# Editing a minibinder against a Bosea DUF2384 protein

The target is a DUF2384 domain-containing protein from an unclassified Bosea.

Target sequence: MAWKPPAPIDTSPEDRARVSGPGMRAFLNIARVWELDFAEVRKLLGMPAAAEFQTWYDAARGEEPLTLETDVLLRISAVLGVYQSLRVLYGSEHEGAGWLRGVNRANPFNGKPPMELVLSGFEPGLMDVRRYLLAKEHGAGEAPNEIDRDFRPYTDADLIWR

Starting binder: ERVFRFFGFRITEEEMLARFRALKRAILRELDREEAEERRRGRDPSRDLERAAAERRREAERFLEDIGIVLLFFYSTGFFELFFSR

Co-folded model of the target and the binder:
């Protein structure tokens, strides 16, 4: 019972306003590095209407007030996480971006470029790539269960919720 | 301490910060390599080359600051836990 995830946390508009400009700007930098076109960028953000995306783009670039919804911020977070993993795993930004475009035989890519999975959806899709890369960063590629020898179930006193 | 389970991973605040620092190192090392490569190609340092290198570093620092703000926000709101519920 101790590992049941909590209900999704509501974010305040004020908190989202503080992160949305920075988040969109960082996301747009990554989109440029990955050479994503306008349609692909919109896919990653949950398919906002073209005019709505343009508004977000202009506000972020101009450092104008911007408040994105939680679902858009979750997508941005996942993209940043993938970028972060690639920068750690590969020797250059270019090599990391190349990994996304190269054919990959491993699960869950199954002979397709990881970018195809990134663009296929959020969950499943982008989050599968993020989880794969996080596992790869831990150096295993296997189930990362490094605390199993003395592991005991958590009690409520051991767990931290937000 | 927050403990987030992510398909068999535990990601603590300390691990999240360590990963951010690793990202910063990777970006700054790449910038250092590029500057060293430009100097080895026999080009004399010029005001234009130094200005371009400084601008690239400022852009990288801004990018890292933006990422840090986003990661701190997502960690503090428990976004990683949402991934298990979906």
């Amino acid at each position: 019972m101790a590992w049941k995830p909590p209900a999704p946390i509501d974010t305040s508009p004020e908190d989202r306003a503080r992160v949305s400009g920075p988040g969109m700007r960082a996301f747009l930098n990554i989109a440029r590095v990955w050479e994503l076109d306008f349609a692909e960028v919109r896919k990653l953000l949950g398919m906002p209407a073209a005019a709505e995306f343009q508004t977000w783009y202009d506000a972020a670039r101009g450092e104008e007030p911007l408040t994105l919804e939680t679902d858009v911020l979750l997508r941005i977070s996942a993209v940043l996480g993938v970028y972060q993993s690639l920068r750690v795993l590969y020797g250059s930004e270019h090599e990391g971006a190349g990994w996304l475009r190269g054919v990959n035989r491993a699960n869950p890519f199954n002979g397709k470029p990881p970018m195809e999975l990134v663009l296929s959806g959020f969950e499943p899709g982008l989050m599968d790539v993020r989880r794969y890369l996080l596992a790869k960063e831990h150096g295993a590629g296997e189930a990362p269960n490094e605390i199993d020898r003395d592991f005991r179930p958590y009690t409520d006193a051991d767990l931290i919720w937000r | 301490e927050r403990v987030f389970r992510f398909f068999g991973f535990r990601i603590t605040e300390e691990e999240m910060l360590a990963r951010f620092r690793a990202l910063k190192r990777a970006i700054l090392r790449e910038l250092d390599r590029e500057e060293a490569e430009e100097r080895r190609r026999g080009r004399d340092p010029s005001r234009d080359l130094e200005r371009a290198a400084a601008e690239r570093r400022r852009e990288a620092e801004r990018f890292l600051e933006d990422i840090g703000i986003v990661l701190l926000f997502f960690y503090s709101t428990g976004f990683f836990e949402l991934f298990f519920s979906r």

Every structure and binding verdict here is predicted by computation, and none has been measured.

## Helix 2 and the N-terminal loop

Round 1 makes the binder edits G8D+F74L, and the calculation has no preference between the result and the starting design, which remains the parent. On helix 2, F74 rests against the target's L73 and S77, while the smaller leucine reaches only S77. Loop position 8 makes no lasting contact as either glycine or aspartate.

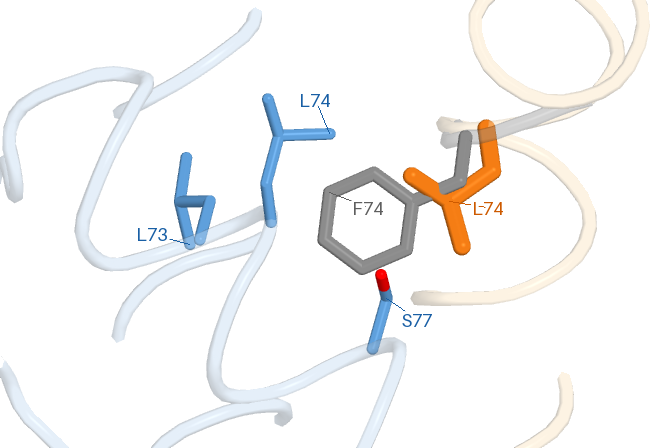
F74L beside target L73, L74 and S77, with the old side chain in gray, the new one in orange and target residues in blue. Only one of the repeated predictions is pictured each time, with dashes for its possible hydrogen bonds; the description keeps to bonds found in a majority of the models.

In round 2, R5F+D66F is strongly disfavored. The parent's D66, on helix 2, lies against target P22 and forms a salt bridge with target R25, whereas R5 in the loop has no regular partner. A bulky, uncharged ring may fit poorly where the aspartate sat, but the variant cannot be placed reliably, and the two edits cannot be separated.

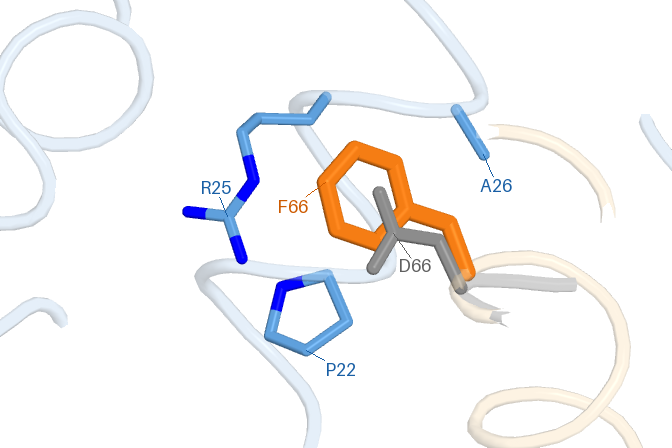
D66F near target P22, R25 and A26, with the variant laid onto the parent's pose.

## Helix 1 and the target's R87

Round 3 brings V3P+F20L+E30Q, which the calculation favors. On helix 1, E30 forms a salt bridge with target R87, touches target S92 and hydrogen-bonds to the backbone of target E93. Glutamine keeps these partners, with a hydrogen bond replacing the salt bridge. A neutral amide may be more comfortable beside the acidic E93, though no single edit can take the credit. Binder position 3 has no steady partner, and position 20 only grazes target Q84 before and after.

The binder also resettles. Its V70 and L71 meet target S77, its F79 trades target T11 and T70 for M127, and its D66 loses the salt bridge, suggesting that this bridge alone does not explain round 2. All three edits pass into the new parent.

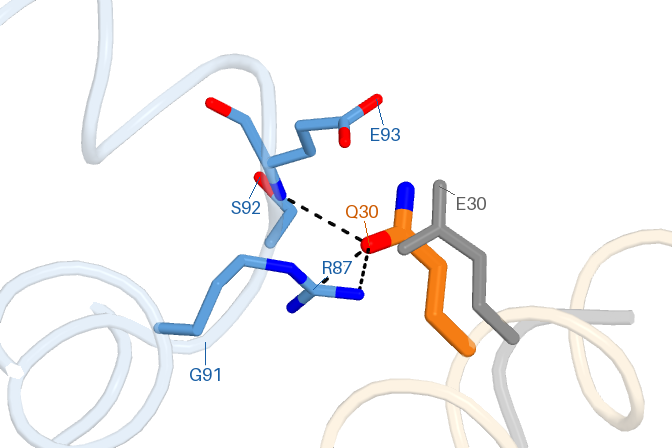
E30Q among target R87, G91, S92 and E93.

## Where the helices meet the target's N-terminal region

With I27V+L82R in round 4, the prediction is essentially unchanged, and the parent stays. On helix 3, L82 sits against target P6 and I9, a nonpolar contact that arginine gives up. On helix 1, I27 skims target Y83 and R87, and valine skims only R87. Elsewhere, binder I67 gains target Y83 while helix 3 loses contacts with target M127 and R131, so gains and losses may offset each other.

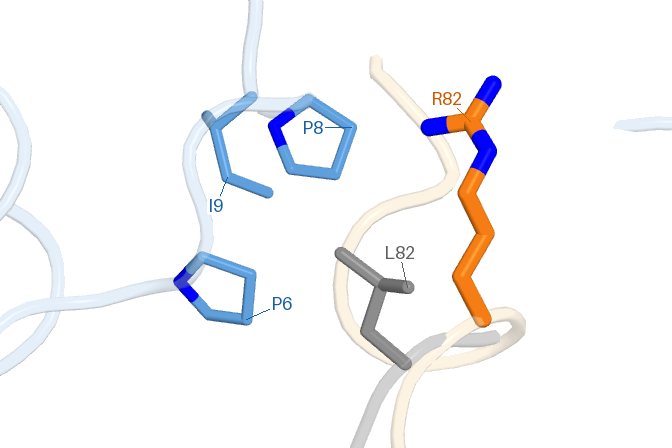
L82R next to target P6, P8 and I9.

Round 5 tries I27V+F73W, and this pair is favored by the calculation. F73 on helix 2 touches target T11, D15 and V19. Tryptophan keeps T11 and V19, leaves D15 and extends to the target's L73 and L74. Around it, binder D66 recovers its salt bridge, I67 meets target Y83, F74 exchanges target L73 for R130, and F79 leaves target M127.

V27 again only brushes target R87, and it brought no gain in its previous pairing. That makes the larger indole ring, covering more hydrophobic surface, the likelier cause. Both edits are carried forward.

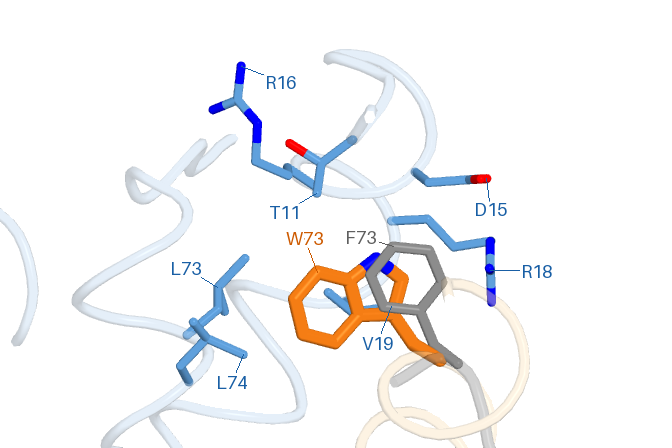
F73W with nearby target residues including T11, D15, V19, L73 and L74.

## The N-terminal loop and helix 3

The calculation is indifferent to round 6, P3L+F7L+F9I, so the parent is kept. Isoleucine at loop position 9 preserves the phenylalanine's contacts with target L134 and H138 and adds A135, suggesting that a ring is optional here. Binder P3 has only a glancing contact with target N107 to lose, and position 7 holds nothing consistently in either form.

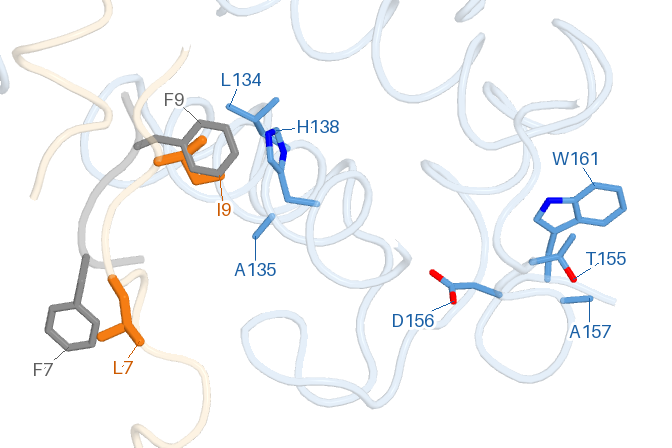
F9I and F7L, with target residues including L134, A135, H138 and W161.

F4M+F83D, in round 7, is disfavored. The parent's F4 lies across target N107, R131, Y132 and A135. Its F83, on helix 3, nestles against target L74, F122 and M127 and makes a backbone hydrogen bond to target R131. Neither replacement keeps a hold on the target. Aspartate is plausibly a poor match for that greasy patch, but losing the ring at position 4 could also contribute.

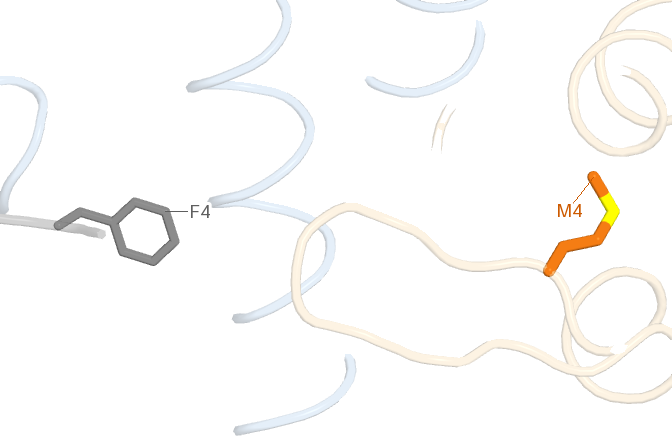
F4M with the parent laid onto the new pose and no target residue near enough to draw.

Round 8, R62E+F83Y, comes out level with the parent and is not adopted. Tyrosine retains target F122 and M127 and the backbone bond to R131, exchanging target L74 for P6 and E123. The patch appears to accept an added hydroxyl when the ring is preserved. The charge reversal at binder position 62, on helix 2, involves no persistent contact.

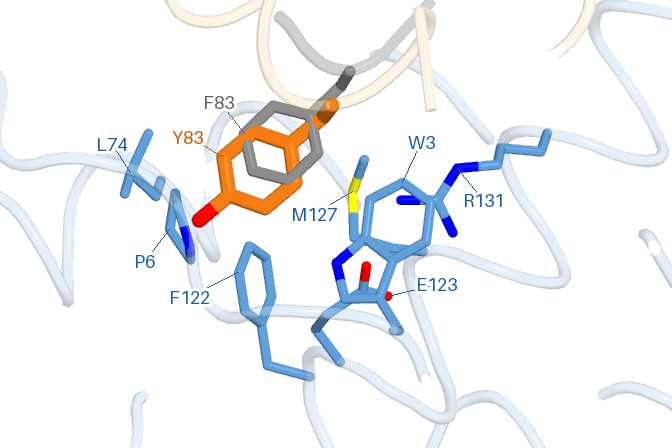
F83Y with target residues including P6, L74, F122, E123, M127 and R131.

Round 9 introduces E1K+E15A, which is neither favored nor disfavored, and the parent stands. Neither the binder's first residue nor position 15 on helix 1 engages the target steadily, before or after. The loop rearranges, with F4 and F9 losing some contacts while F6 and F7 pick up target L134 and A135, respectively. Its phenylalanines may be able to cover for one another.

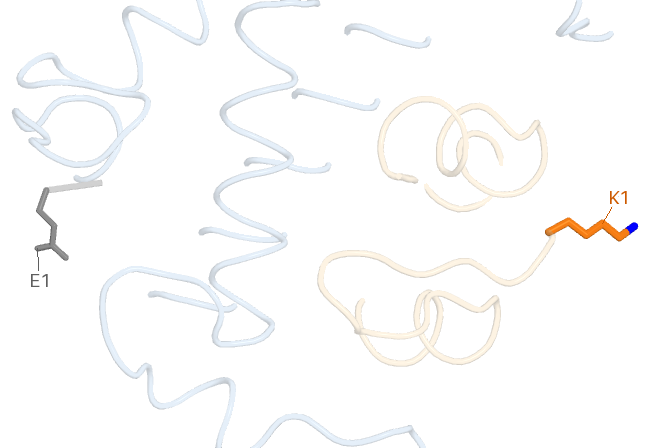
E1K with the parent superimposed on the new pose and no target residue within drawing range.

R2A+P3L makes no appreciable difference in round 10 and is set aside. The binder's R2 makes a backbone hydrogen bond to target N107 and leans on target F151, and alanine does neither. L3 also drops the proline's faint touch on N107. These contacts at the tip of the loop seem to add little to predicted binding.

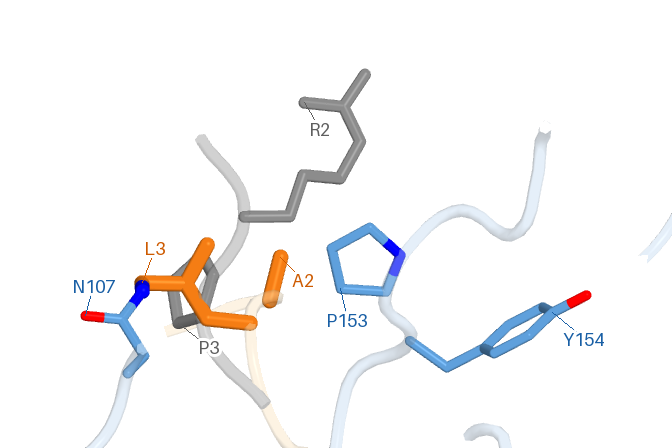
R2A and P3L near target N107, P153 and Y154, with the parent laid onto the new pose.

Round 11 tests R2A+R5G, and the calculation again sees a tie, leaving the parent in place. The R2 contacts disappear as before, and position 5 has no stable partner as arginine or glycine. Binder F4 also slips off target Y132 and A135 without an evident penalty, another sign that the loop's exact arrangement is negotiable.

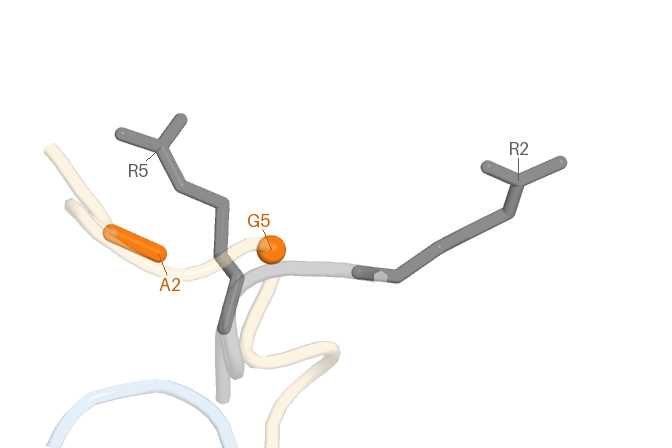
R2A and R5G with the parent overlaid on the new pose and no target residue close enough to show.

The calculation disfavors round 12, E15N+F83K. Lysine gives up everything F83 had with target L74, F122, M127 and R131, while the previously unengaged position 15 now just brushes target H138. Some loop contacts fade too. Since position 15 tolerated alanine, F83K is the stronger suspect. Both charges have now appeared at position 83 in disfavored designs, which suggests that the patch needs a nonpolar surface to lie against.

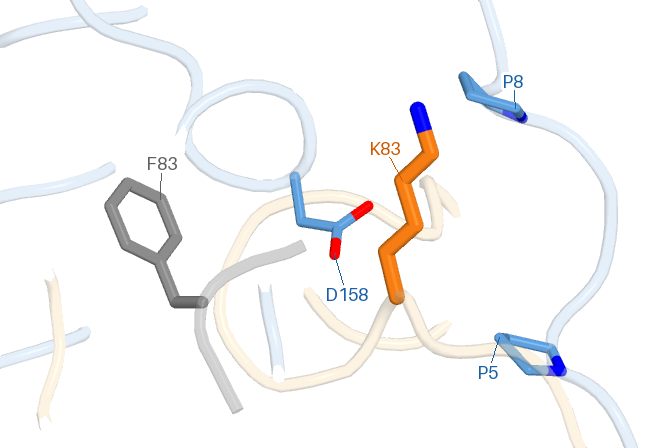
F83K with target P5, P8 and D158, the parent being laid onto the new pose.

In round 13, E1L+F7T leaves the prediction about where it was, and neither edit is kept. Both loop positions lack a regular target partner before and after. F7 touched target R131 in the starting design but no longer does so steadily in the parent, which may be why a small polar residue can replace it.

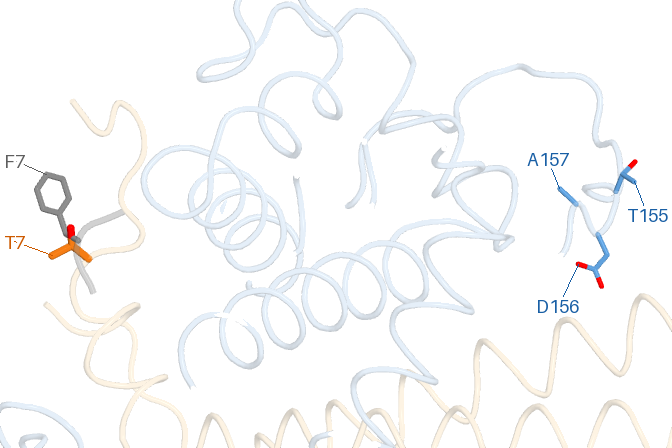
F7T alongside target T155, D156 and A157.

## Polar and nonpolar contacts across the helices

Round 14 combines F9L+R19V+L71E and draws even with the parent, which is retained. Leucine at position 9 keeps target L134 and H138. On helix 1, R19 hydrogen-bonds to target Q84 and forms a salt bridge with target E137, whereas valine simply rests against Q84. On helix 2, L71 touches target S77 and L80, while glutamate hydrogen-bonds to S77 and pairs with target R130.

The new salt bridge may compensate for the lost one, or neither may matter much. Unlike the charges tried at position 83, this one finds a partner.

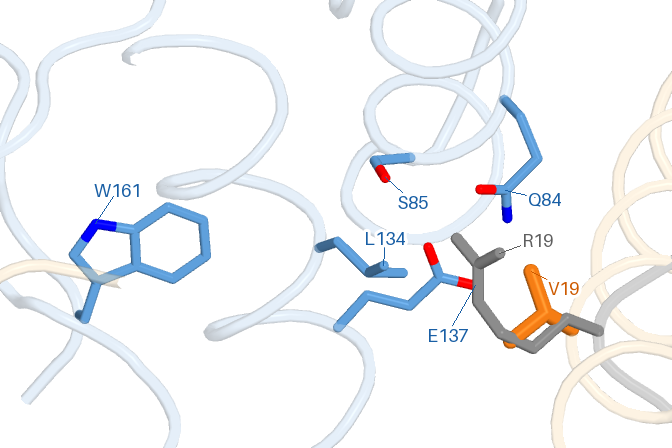
R19V amid target Q84, S85, L134, E137 and W161.

Round 15, R2Y+F80V+F83W, is disfavored by the calculation. On helix 3, valine loses the contact F80 made with target L134, and tryptophan retains only target M127 from F83's partners. In the loop, Y2 touches target P6 in place of N107 and F151. A looser fit of helix 3 is a reasonable reading, with one side chain too short and another perhaps too bulky, though the edits are not tested separately.

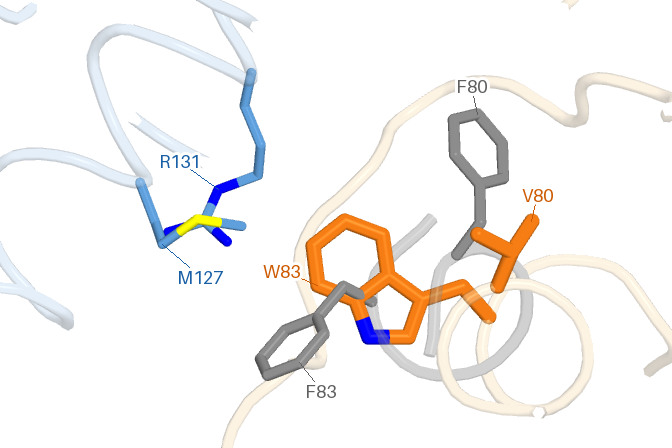
F83W and F80V by target M127 and R131, with the parent laid onto the new pose.

For round 16 the edits are R19T+Q30Y+W73V, and they are heavily disfavored. The variant has no dependable placement, so only the parent's contacts can be read: R19 with target Q84 and E137, Q30 with target R87, S92 and E93, and W73 with target T11, V19, L73 and L74. Position 19 accepted valine in round 14, so suspicion leans toward the bulkier residue at 30, the much smaller one at 73, or the combination.

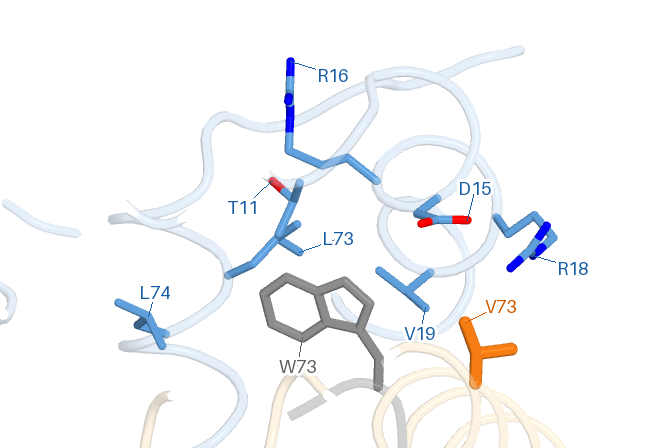
W73V with target residues including T11, V19, L73 and L74.

Round 17 makes G8Q+L23I, a pair that the calculation disfavors. On helix 1, isoleucine keeps the leucine's contacts with target Q84 and R87 and even adds Y83, while position 8 remains unengaged. The loop loses touch with target Y132 and A135, but neutral rounds show similar losses, so the contacts do not explain this result. Backbone preferences might: glycine allows unusual turns, and isoleucine suits a helix less well than leucine.

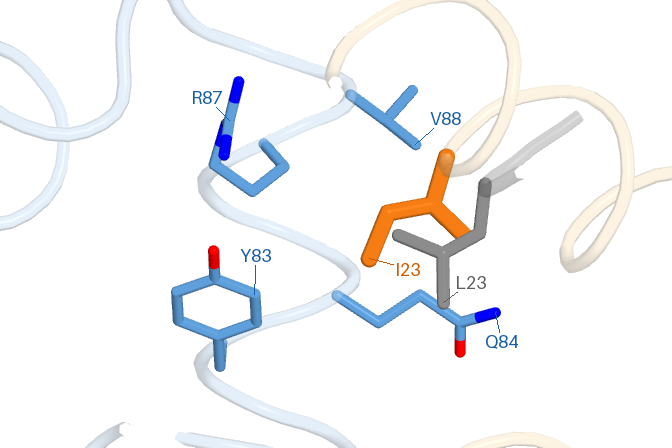
L23I facing target Y83, Q84, R87 and V88.

## What this target wants from a binder

The best design by prediction is the one from round 5, which carries V3P+F20L+I27V+E30Q+F73W relative to the start.

Final binder: ERPFRFFGFRITEEEMLARLRALKRAVLRQLDREEAEERRRGRDPSRDLERAAAERRREAERFLEDIGIVLLWFYSTGFFELFFSR

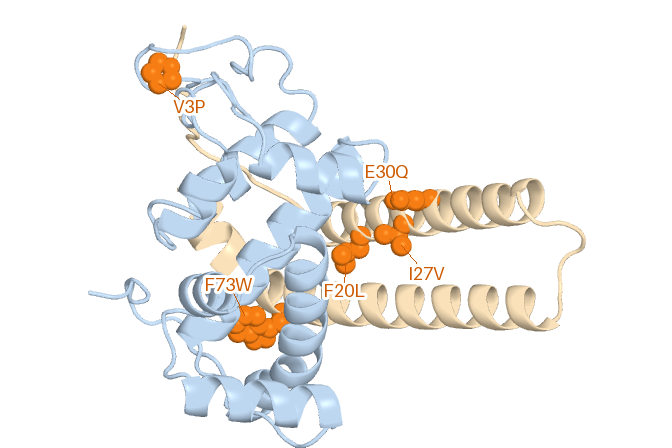
The whole final complex, with the target in pale blue, the binder in pale orange and side chains that differ from the start as orange spheres.

The predictions favor a broad hydrophobic face on helix 2, built from binder F63, I67, I69, V70 and W73. The first four were never varied, so their role is inferred from the modelled complex. Position 73 appears to want a large aromatic that spans from target T11 and V19 to target L73 and L74. At the edge of this face, binder D66 complements target R25.

On helix 3, they favor phenylalanine or tyrosine at position 83, against target F122 and M127, with the binder's nonpolar F79, F80, L82 and F84 around it. On helix 1, the favored design has leucine at 23 and a hydrogen-bonding glutamine at 30, facing target R87 and the backbone of target E93. The N-terminal loop is more forgiving: position 9 accepts phenylalanine, leucine or isoleucine, and positions 1, 2, 3, 5 and 7 can change with little computed effect.

The changes to avoid are a charge at binder position 83, tryptophan there together with a smaller residue at 80, a bulky ring at 66, and a small residue at 73 together with tyrosine at 30. Keeping binder F4, G8 and L23 is also the safer choice. Each of these cautions comes from edits made in combination, so they describe what the predictions favor without fixing the cost of any one residue.